The target was a DUF5655 domain-containing protein from Candidatus Woesebacteria. Its binding site was a stretch of β-strands with adjoining loops, met by both helices of a 71-residue minibinder. All structures and outcomes here came from structure prediction, not laboratory measurement.

Target sequence: MTVKINKQSSYPLDYHFRGERVNMKPLFDDLTTKLVKEIDFEYKIGKAYIGLIHTLVFAALRIQTSKIIVEFVARKQFKSPRINKVKHFQKQRWAYFVDIKESKDIDKGLIDWIKQSYE

Starting binder: MEEEEEGKSKKGEIEFELMKILEKLFDIADRLKEEIKKNGSLDPKEKEELIKIIKEMEKKLQNLYFFIRQQ

The two are predicted to dock like this:
């Protein structure tokens, strides 16, 4: 399973797995495996986060030492205990932030949230 | 960017202003779509094409949202 790295990336992928962040690589790989089954995308690797891009960026991953923060946007208001943070940045537009710490956190619900940001 | 610690409030102010402008751009897109839908002089095919162009603009604005947050 391999996701293409977008040519506009300004950092290598392993930049985000320096030091103790390397512990999140297996979780990142599991997330990637599940995403590619449903979404055609590339990784656009920036300084602050790893972007998911298909023509344009539609979601972002921030790798930390013990979790990955998944950010996606939506035109609908979602309510879930899984959502740690919400940014209401325009009338009917929200950004949602979800922590994943282990593989069981990568469920159909999360994939669907990321997928709707793609559409 | 360790040197940016002393400039952190300046960077936050710039991000805040950029996000305000982005919100206005989305508001303009919303208003354009509504005005196009209400326009009695445009046929349905013209309305559909104009709405499509605005939706493409909105996707680029979403991309700008993510870019602003890279900072």
């Amino acid at each position: 399973m391999t996701v293409k790295i977008n040519k506009q990336s300004s950092y290598p992928l392993d930049y985000h797995f320096r030091g103790e962040r390397v512990n999140m690589k297996p979780l990142f790989d599991d997330l990637t495996t599940k995403l590619v089954k449903e979404i055609d995308f590339e990784y656009k690797i920036g300084k602050a986060y790893i972007g998911l891009i298909h023509t344009l960026v539609f979601a972002a991953l921030r790798i930390q030492t013990s979790k990955i923060i998944v950010e996606f946007v939506a035109r609908k208001q979602f309510k879930s205990p899984r959502i740690n943070k919400v940014k209401h940045f325009q009338k009917q537009r929200w950004a949602y932030f979800v922590d994943i710490k282990e593989s069981k956190d990568i469920d159909k619900g999360l994939i669907d949230w990321i997928k709707q940001s793609y559409e | 960017m360790e040197e940016e610690e002393e400039g952190k409030s300046k960077k936050g102010e710039i991000e805040f202003e950029l996000m305000k402008i982005l919100e206005k751009l989305f508001d303009i897109a919303d208003r354009l779509k509504e005005e196009i839908k209400k326009n009695g002089s445009l046929d349905p095919k013209e309305k559909e094409e104009l709405i499509k162009i605005i939706k493409e603009m909105e996707k680029k604005l979403q991309n700008l949202y993510f870019f602003i947050r890279q900072q």

Binder helix 1 initially lay against target F89, Q90 and R93. Helix 2 ran over target Y49, L56 to A60, E71 and V73. Basic target residues, including R62, R75 and K87, bordered the site. Each variant was built on and compared with the baseline, the best design so far; all swaps refer to the binder.

## Variant 1: F26L+Q62V+R69S

Binder F26 packed on target F89, Q90 and R93, and binder Q62 on target V73. Binder R69 paired with target E71 but lay near target R62, K85 and K87. The variant was predicted to outperform the starting design and became the baseline. L26 kept the same partners, V62 met target R93, and S69 made little contact. Relief of charge repulsion may have helped, although no swap was isolated.

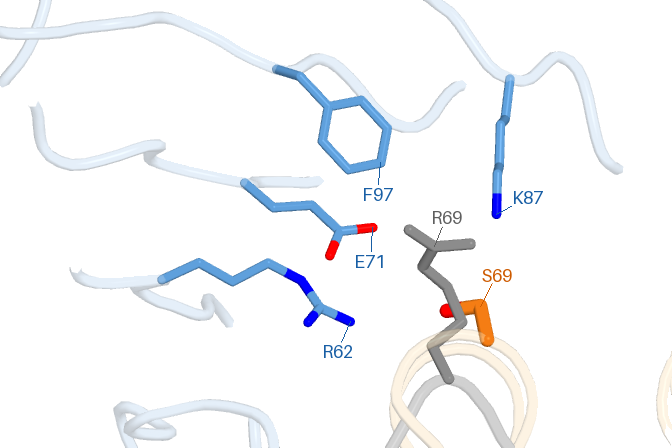
R69S beside target R62, E71, K87 and F97, with the old side chain gray, the new one orange and target residues blue. Dashes in these pictures mark polar contacts in a single prediction; the text follows the consensus of the predictions, so the two can differ.

## Variant 2: K59M+Q70W

Binder K59 grazed target L56 and E119, while Q70 rested on target Y49. The model suggested lower affinity, and the baseline stayed. M59 packed on target L56 and W70 on target Y49 and A60, so extra nonpolar contact was evidently not enough.

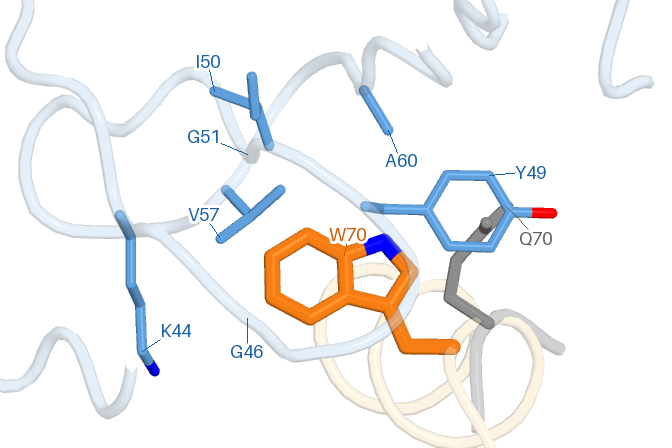
Q70W with target Y49, V57 and A60.

## Variant 3: F66L

Binder F66 sat among target V57, F58, A59, A60, E71 and V73. Following the swap, predicted binding was greatly reduced, and leucine was not kept. No reliable complex emerged, suggesting that this baseline depended on the ring's broad packing.

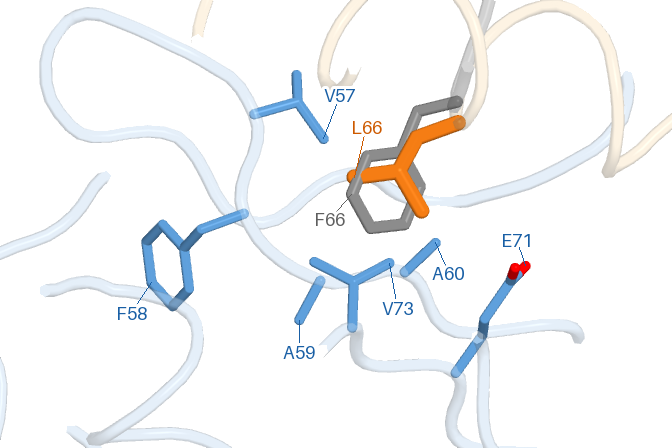
F66L with target V57 to A60, E71 and V73.

## Variant 4: D27S+N63D+F66L+S69R

Binder D27 hydrogen-bonded to target Q90, and N63 to the backbone of target V57. F66 filled its central patch, and S69 made little contact. These swaps gave far looser modelled binding and were dropped. The binder could not be placed confidently; F66L alone had done the same, leaving the other effects unknown.

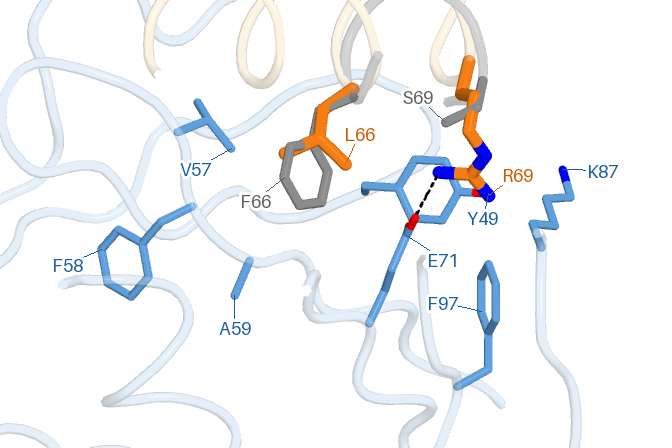
F66L and S69R with target V57, F58, E71 and K87.

## Variant 5: K33E

Binder K33, in helix 1, lay near the like charge of target R75. The swap yielded a binder predicted to grip more firmly, which became the baseline. E33 formed a salt bridge with that arginine, and binder D30 gained bonds to target Q92 and R93. Turning repulsion into attraction probably explained the gain.

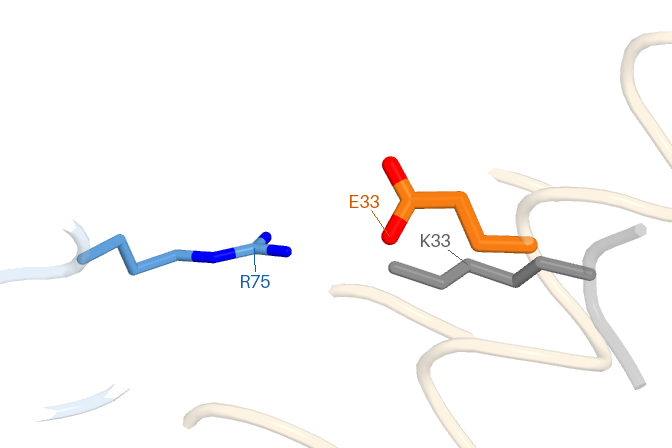
K33E with target R75.

## Variant 6: L26Y+K59I

Binder L26 packed on target F89, Q90 and R93, while K59 lay at the rim. The baseline remained by far the better predicted binder. The variant's placement was uncertain. A poorly accommodated tyrosine hydroxyl was one possible cause, but the swaps were not separated.

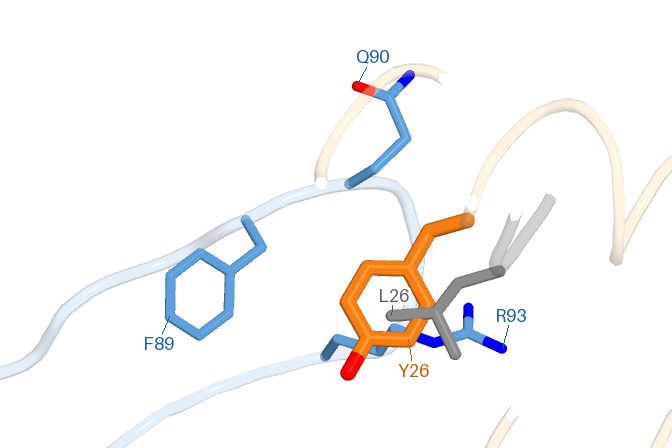
L26Y with target F89, Q90 and R93.

## Variant 7: F67A

Binder F67 only brushed target Y49. The model left affinity about where it was, and the baseline was retained. A67 was equally peripheral, so the ring probably contributed little.

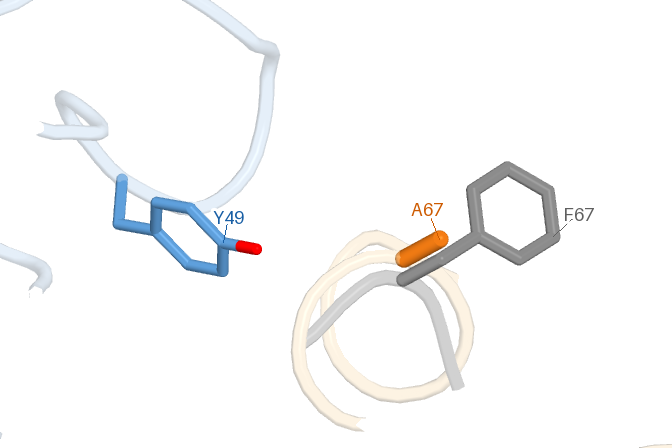
F67A with target Y49.

## Variant 8: D30E+K60H+F66W

Binder D30 bonded to target R75, Q90, Q92 and R93. K60 packed on target L56, and F66 occupied the central patch. Following these swaps, computed binding fell sharply, and none was kept. No dependable pose was found; the longer acid or larger ring may have disturbed a close fit.

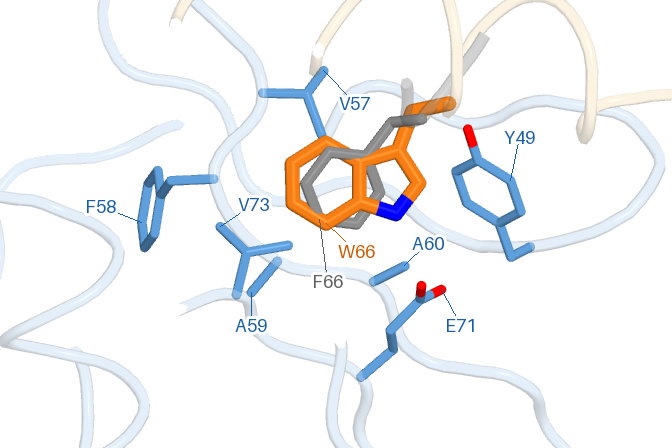
F66W with target Y49, V57 to A60, E71 and V73.

## Variant 9: K59M

Binder K59 made only glancing contact with target L56 and E119. Introducing methionine alone gave looser predicted binding, so lysine stayed. M59 again packed on target L56, and the contacts did not explain the loss. This swap could account for the decline in variant 2.

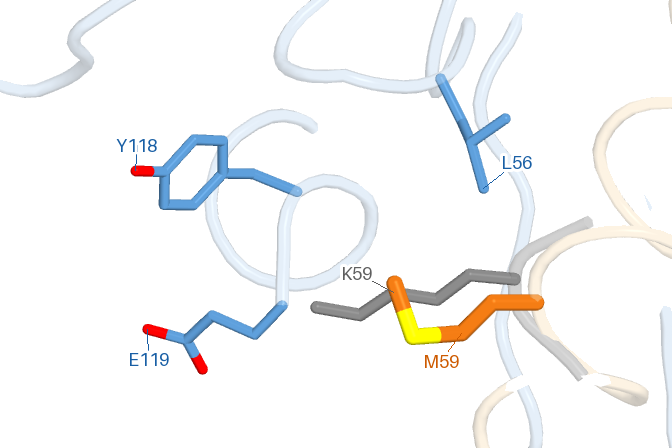
K59M with target L56, Y118 and E119.

## Variant 10: D30L

Binder D30 formed salt bridges with target R75 and R93 and hydrogen bonds with target Q90 and Q92. Leucine yielded a much weaker modelled grip and was discarded. L30 merely packed on target Q92, and binder E23, L26 and D27 also lost contacts. The carboxylate apparently anchored helix 1 in a way a nonpolar side chain could not.

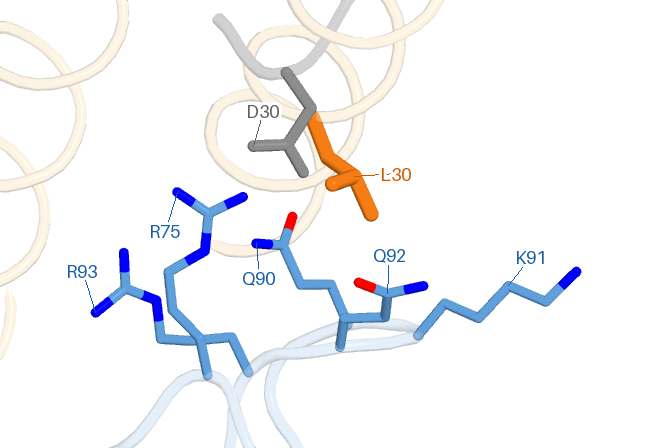
D30L with target R75, Q90, Q92 and R93.

## Variant 11: F66L

This swap was repeated with E33 now present. Binder F66 packed on the same patch and made a backbone hydrogen bond to target Y49. The baseline was predicted to bind far better and was kept. The pose was again unresolved, so the improved charge pairing apparently could not offset the lost ring.

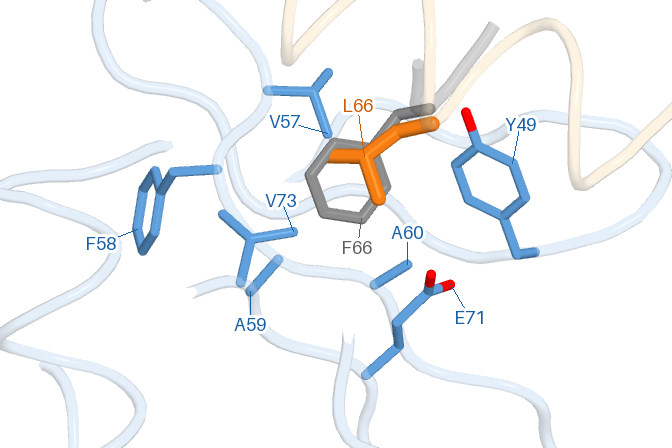
F66L with target Y49, V57 to A60, E71 and V73.

## Variant 12: K59Y+N63I

Binder K59 skimmed the rim, while N63 packed on target L56 and hydrogen-bonded to the backbone of target V57. The model suggested much lower affinity, leaving the baseline unchanged. No credible pose remained. Isoleucine's side chain cannot hydrogen-bond, which may have contributed.

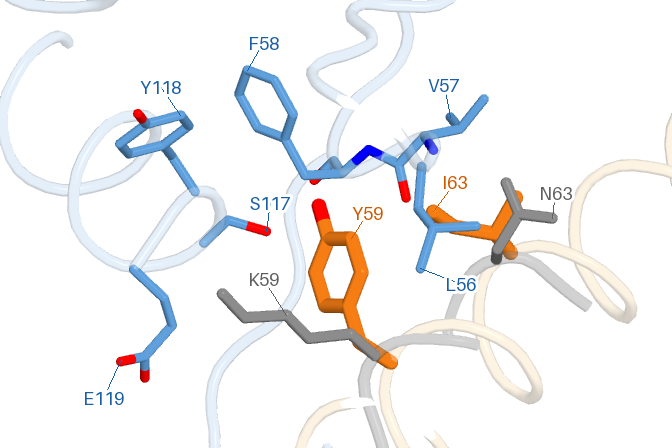
K59Y and N63I, laid onto the earlier pose, with target L56, V57 and E119.

## Variant 13: N63G+Y65R+F66W+Q71M

Binder N63 and F66 held the target strand around V57. Binder Y65 hydrogen-bonded to target E71 and packed on target V73, F89 and A95, while binder Q71 made little contact. Following the swaps, expected binding was severely reduced, and the set was dropped. The complex was poorly defined, plausibly because three neighbouring contact residues changed together.

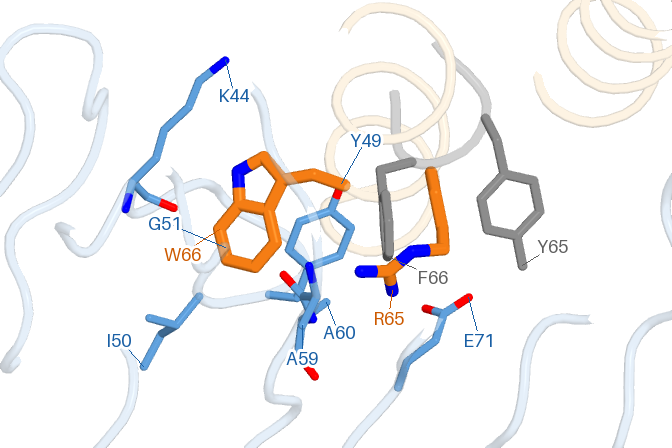
F66W and Y65R, laid onto the earlier pose, with target Y49, A59, A60 and E71.

## Variant 14: D30N+F66R+Q70F

Binder D30 paired with target R75 and R93, F66 filled the central patch, and Q70 lay on target Y49. These swaps gave far looser predicted binding and were not retained. No trustworthy pose resulted. Neutralizing the acid and placing a charge on a largely nonpolar patch could each have hurt.

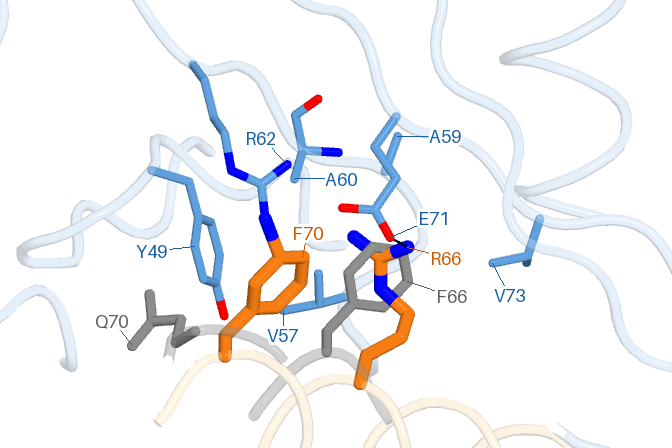
F66R and Q70F with target Y49, V57, R62 and E71.

## Variant 15: L26F+N63S+F66L

Binder L26 lay on target F89, Q90 and R93, N63 bonded to the backbone of target V57, and F66 packed beside it. The variant gripped less firmly in the model, so the baseline stood. A defined pose nevertheless survived. F26 kept the same partners, S63 preserved the hydrogen bond and added packing on target V57, and L66 lost target A60 and V73. The smaller serine may have helped leucine settle.

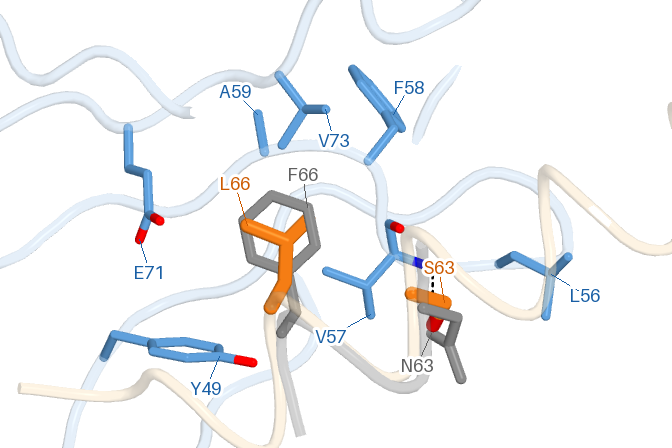
F66L and N63S with target Y49, L56, V57 and F58.

## Variant 16: K60M+N63S+F66L+Q70N

Binder K60 and N63 touched target L56, F66 covered the central patch, and Q70 rested on target Y49. This variant was predicted to outperform the baseline and replaced it. M60 packed on target L56, S63 kept the bond to the target backbone, L66 reached target V73, and N70 added a hydrogen bond to target E71. Leucine thus seemed to suit position 66 given suitable neighbours, although no single swap could be credited.

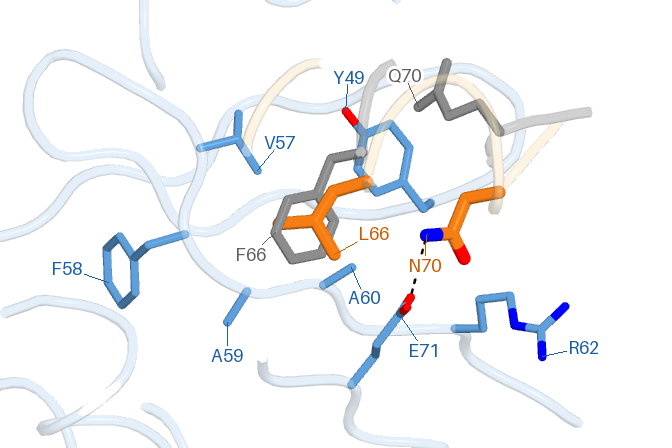
F66L and Q70N with target Y49, V57, R62 and E71.

## Variant 17: E33W+K55W+E58Y+N70I

Binder E33, now in only light contact, and K55 lay near target R75. Binder E58 paired with target R75 and R93, and N70 bonded to target E71. The model suggested far lower affinity, and the baseline held. The binder had no clear placement; added bulk near the arginines or lost polar bonds may have been responsible.

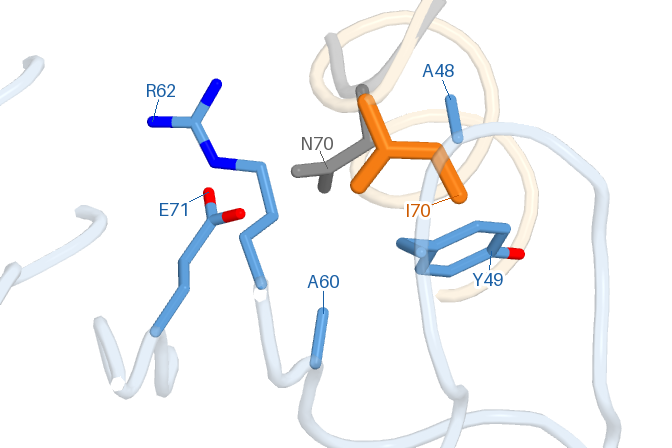
N70I, laid onto the earlier pose, with target Y49, R62 and E71.

## Variant 18: E58I+V62T+L66F+N70F

Binder E58 paired with target R75 and R93, V62 and L66 packed on target V73, and N70 bonded to target E71. Following the swaps, modelled binding dropped steeply, and all were rejected. The pose was indeterminate despite the restored F66. Two rings a helical turn apart may have crowded the site, though other causes remained possible.

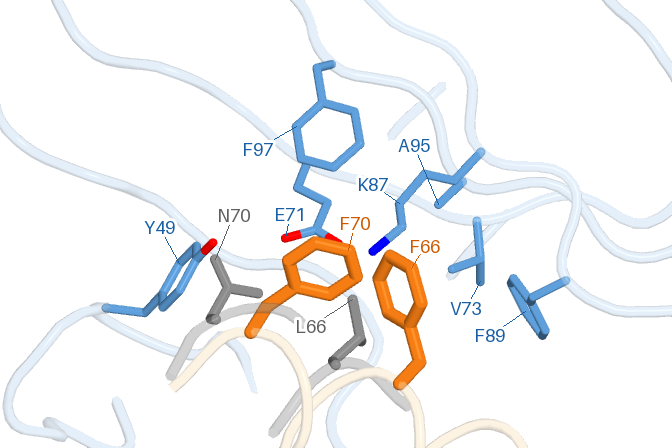
L66F and N70F with target Y49, E71, V73 and F89.

## Variant 19: E56L+E58Q

Binder E56 grazed target L56, and binder E58 formed salt bridges with target R75 and R93. Introducing both swaps gave tighter predicted binding, and they were carried forward. Neither new residue made much contact, and binder Y65 lost its hydrogen bond to target E71 and its packing on target V73. The contacts did not explain the improvement.

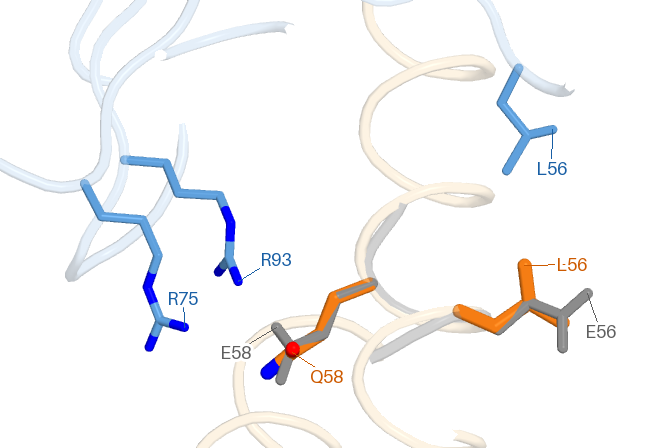
E58Q and E56L with target L56, R75 and R93.

## Final design and target preferences

Variant 19 was the best overall, with a confidently modelled interface and far better predicted binding than the start.

Final binder: MEEEEEGKSKKGEIEFELMKILEKLLDIADRLEEEIKKNGSLDPKEKEELIKIIKLMQKMLVSLYLFISNQ

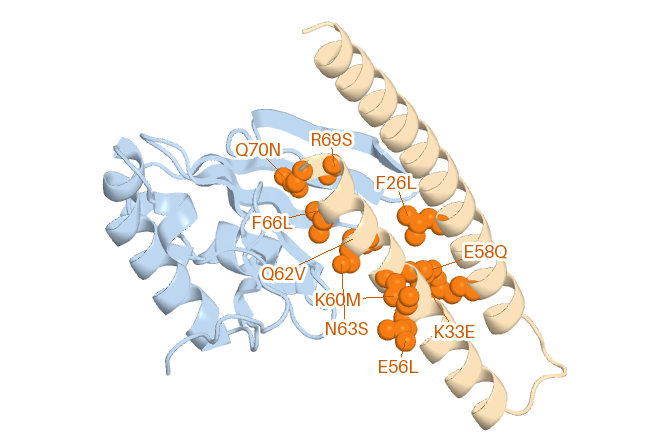
The final complex, with the target pale blue, the binder pale orange and side chains differing from the start as orange spheres.

On helix 1, the predictions favored acids facing target R75 and R93, with aspartate at binder position 30 and glutamate at 33; the acid at 58 on helix 2 appeared dispensable. Binder L22 packed on target F89 and L26 on target Q90 and R93, while D27 hydrogen-bonded to target Q90.

On helix 2, they favored nonpolar packing by M60, V62, Y65 and L66 across target L56 to A59, V73, F89 and A95. Small polar side chains completed the interface: binder S63 bonded to the backbone of target V57, and N70 to target R62 and E71. Leucine at 66 was favored only together with M60, S63 and N70; on earlier baselines, phenylalanine fared better.

The predictions disfavored lysine at binder position 33, leucine at 30 and methionine at 59. Variants with tryptophan or arginine at 66, or large nonpolar residues at 70, also scored worse, although those swaps were never tested alone.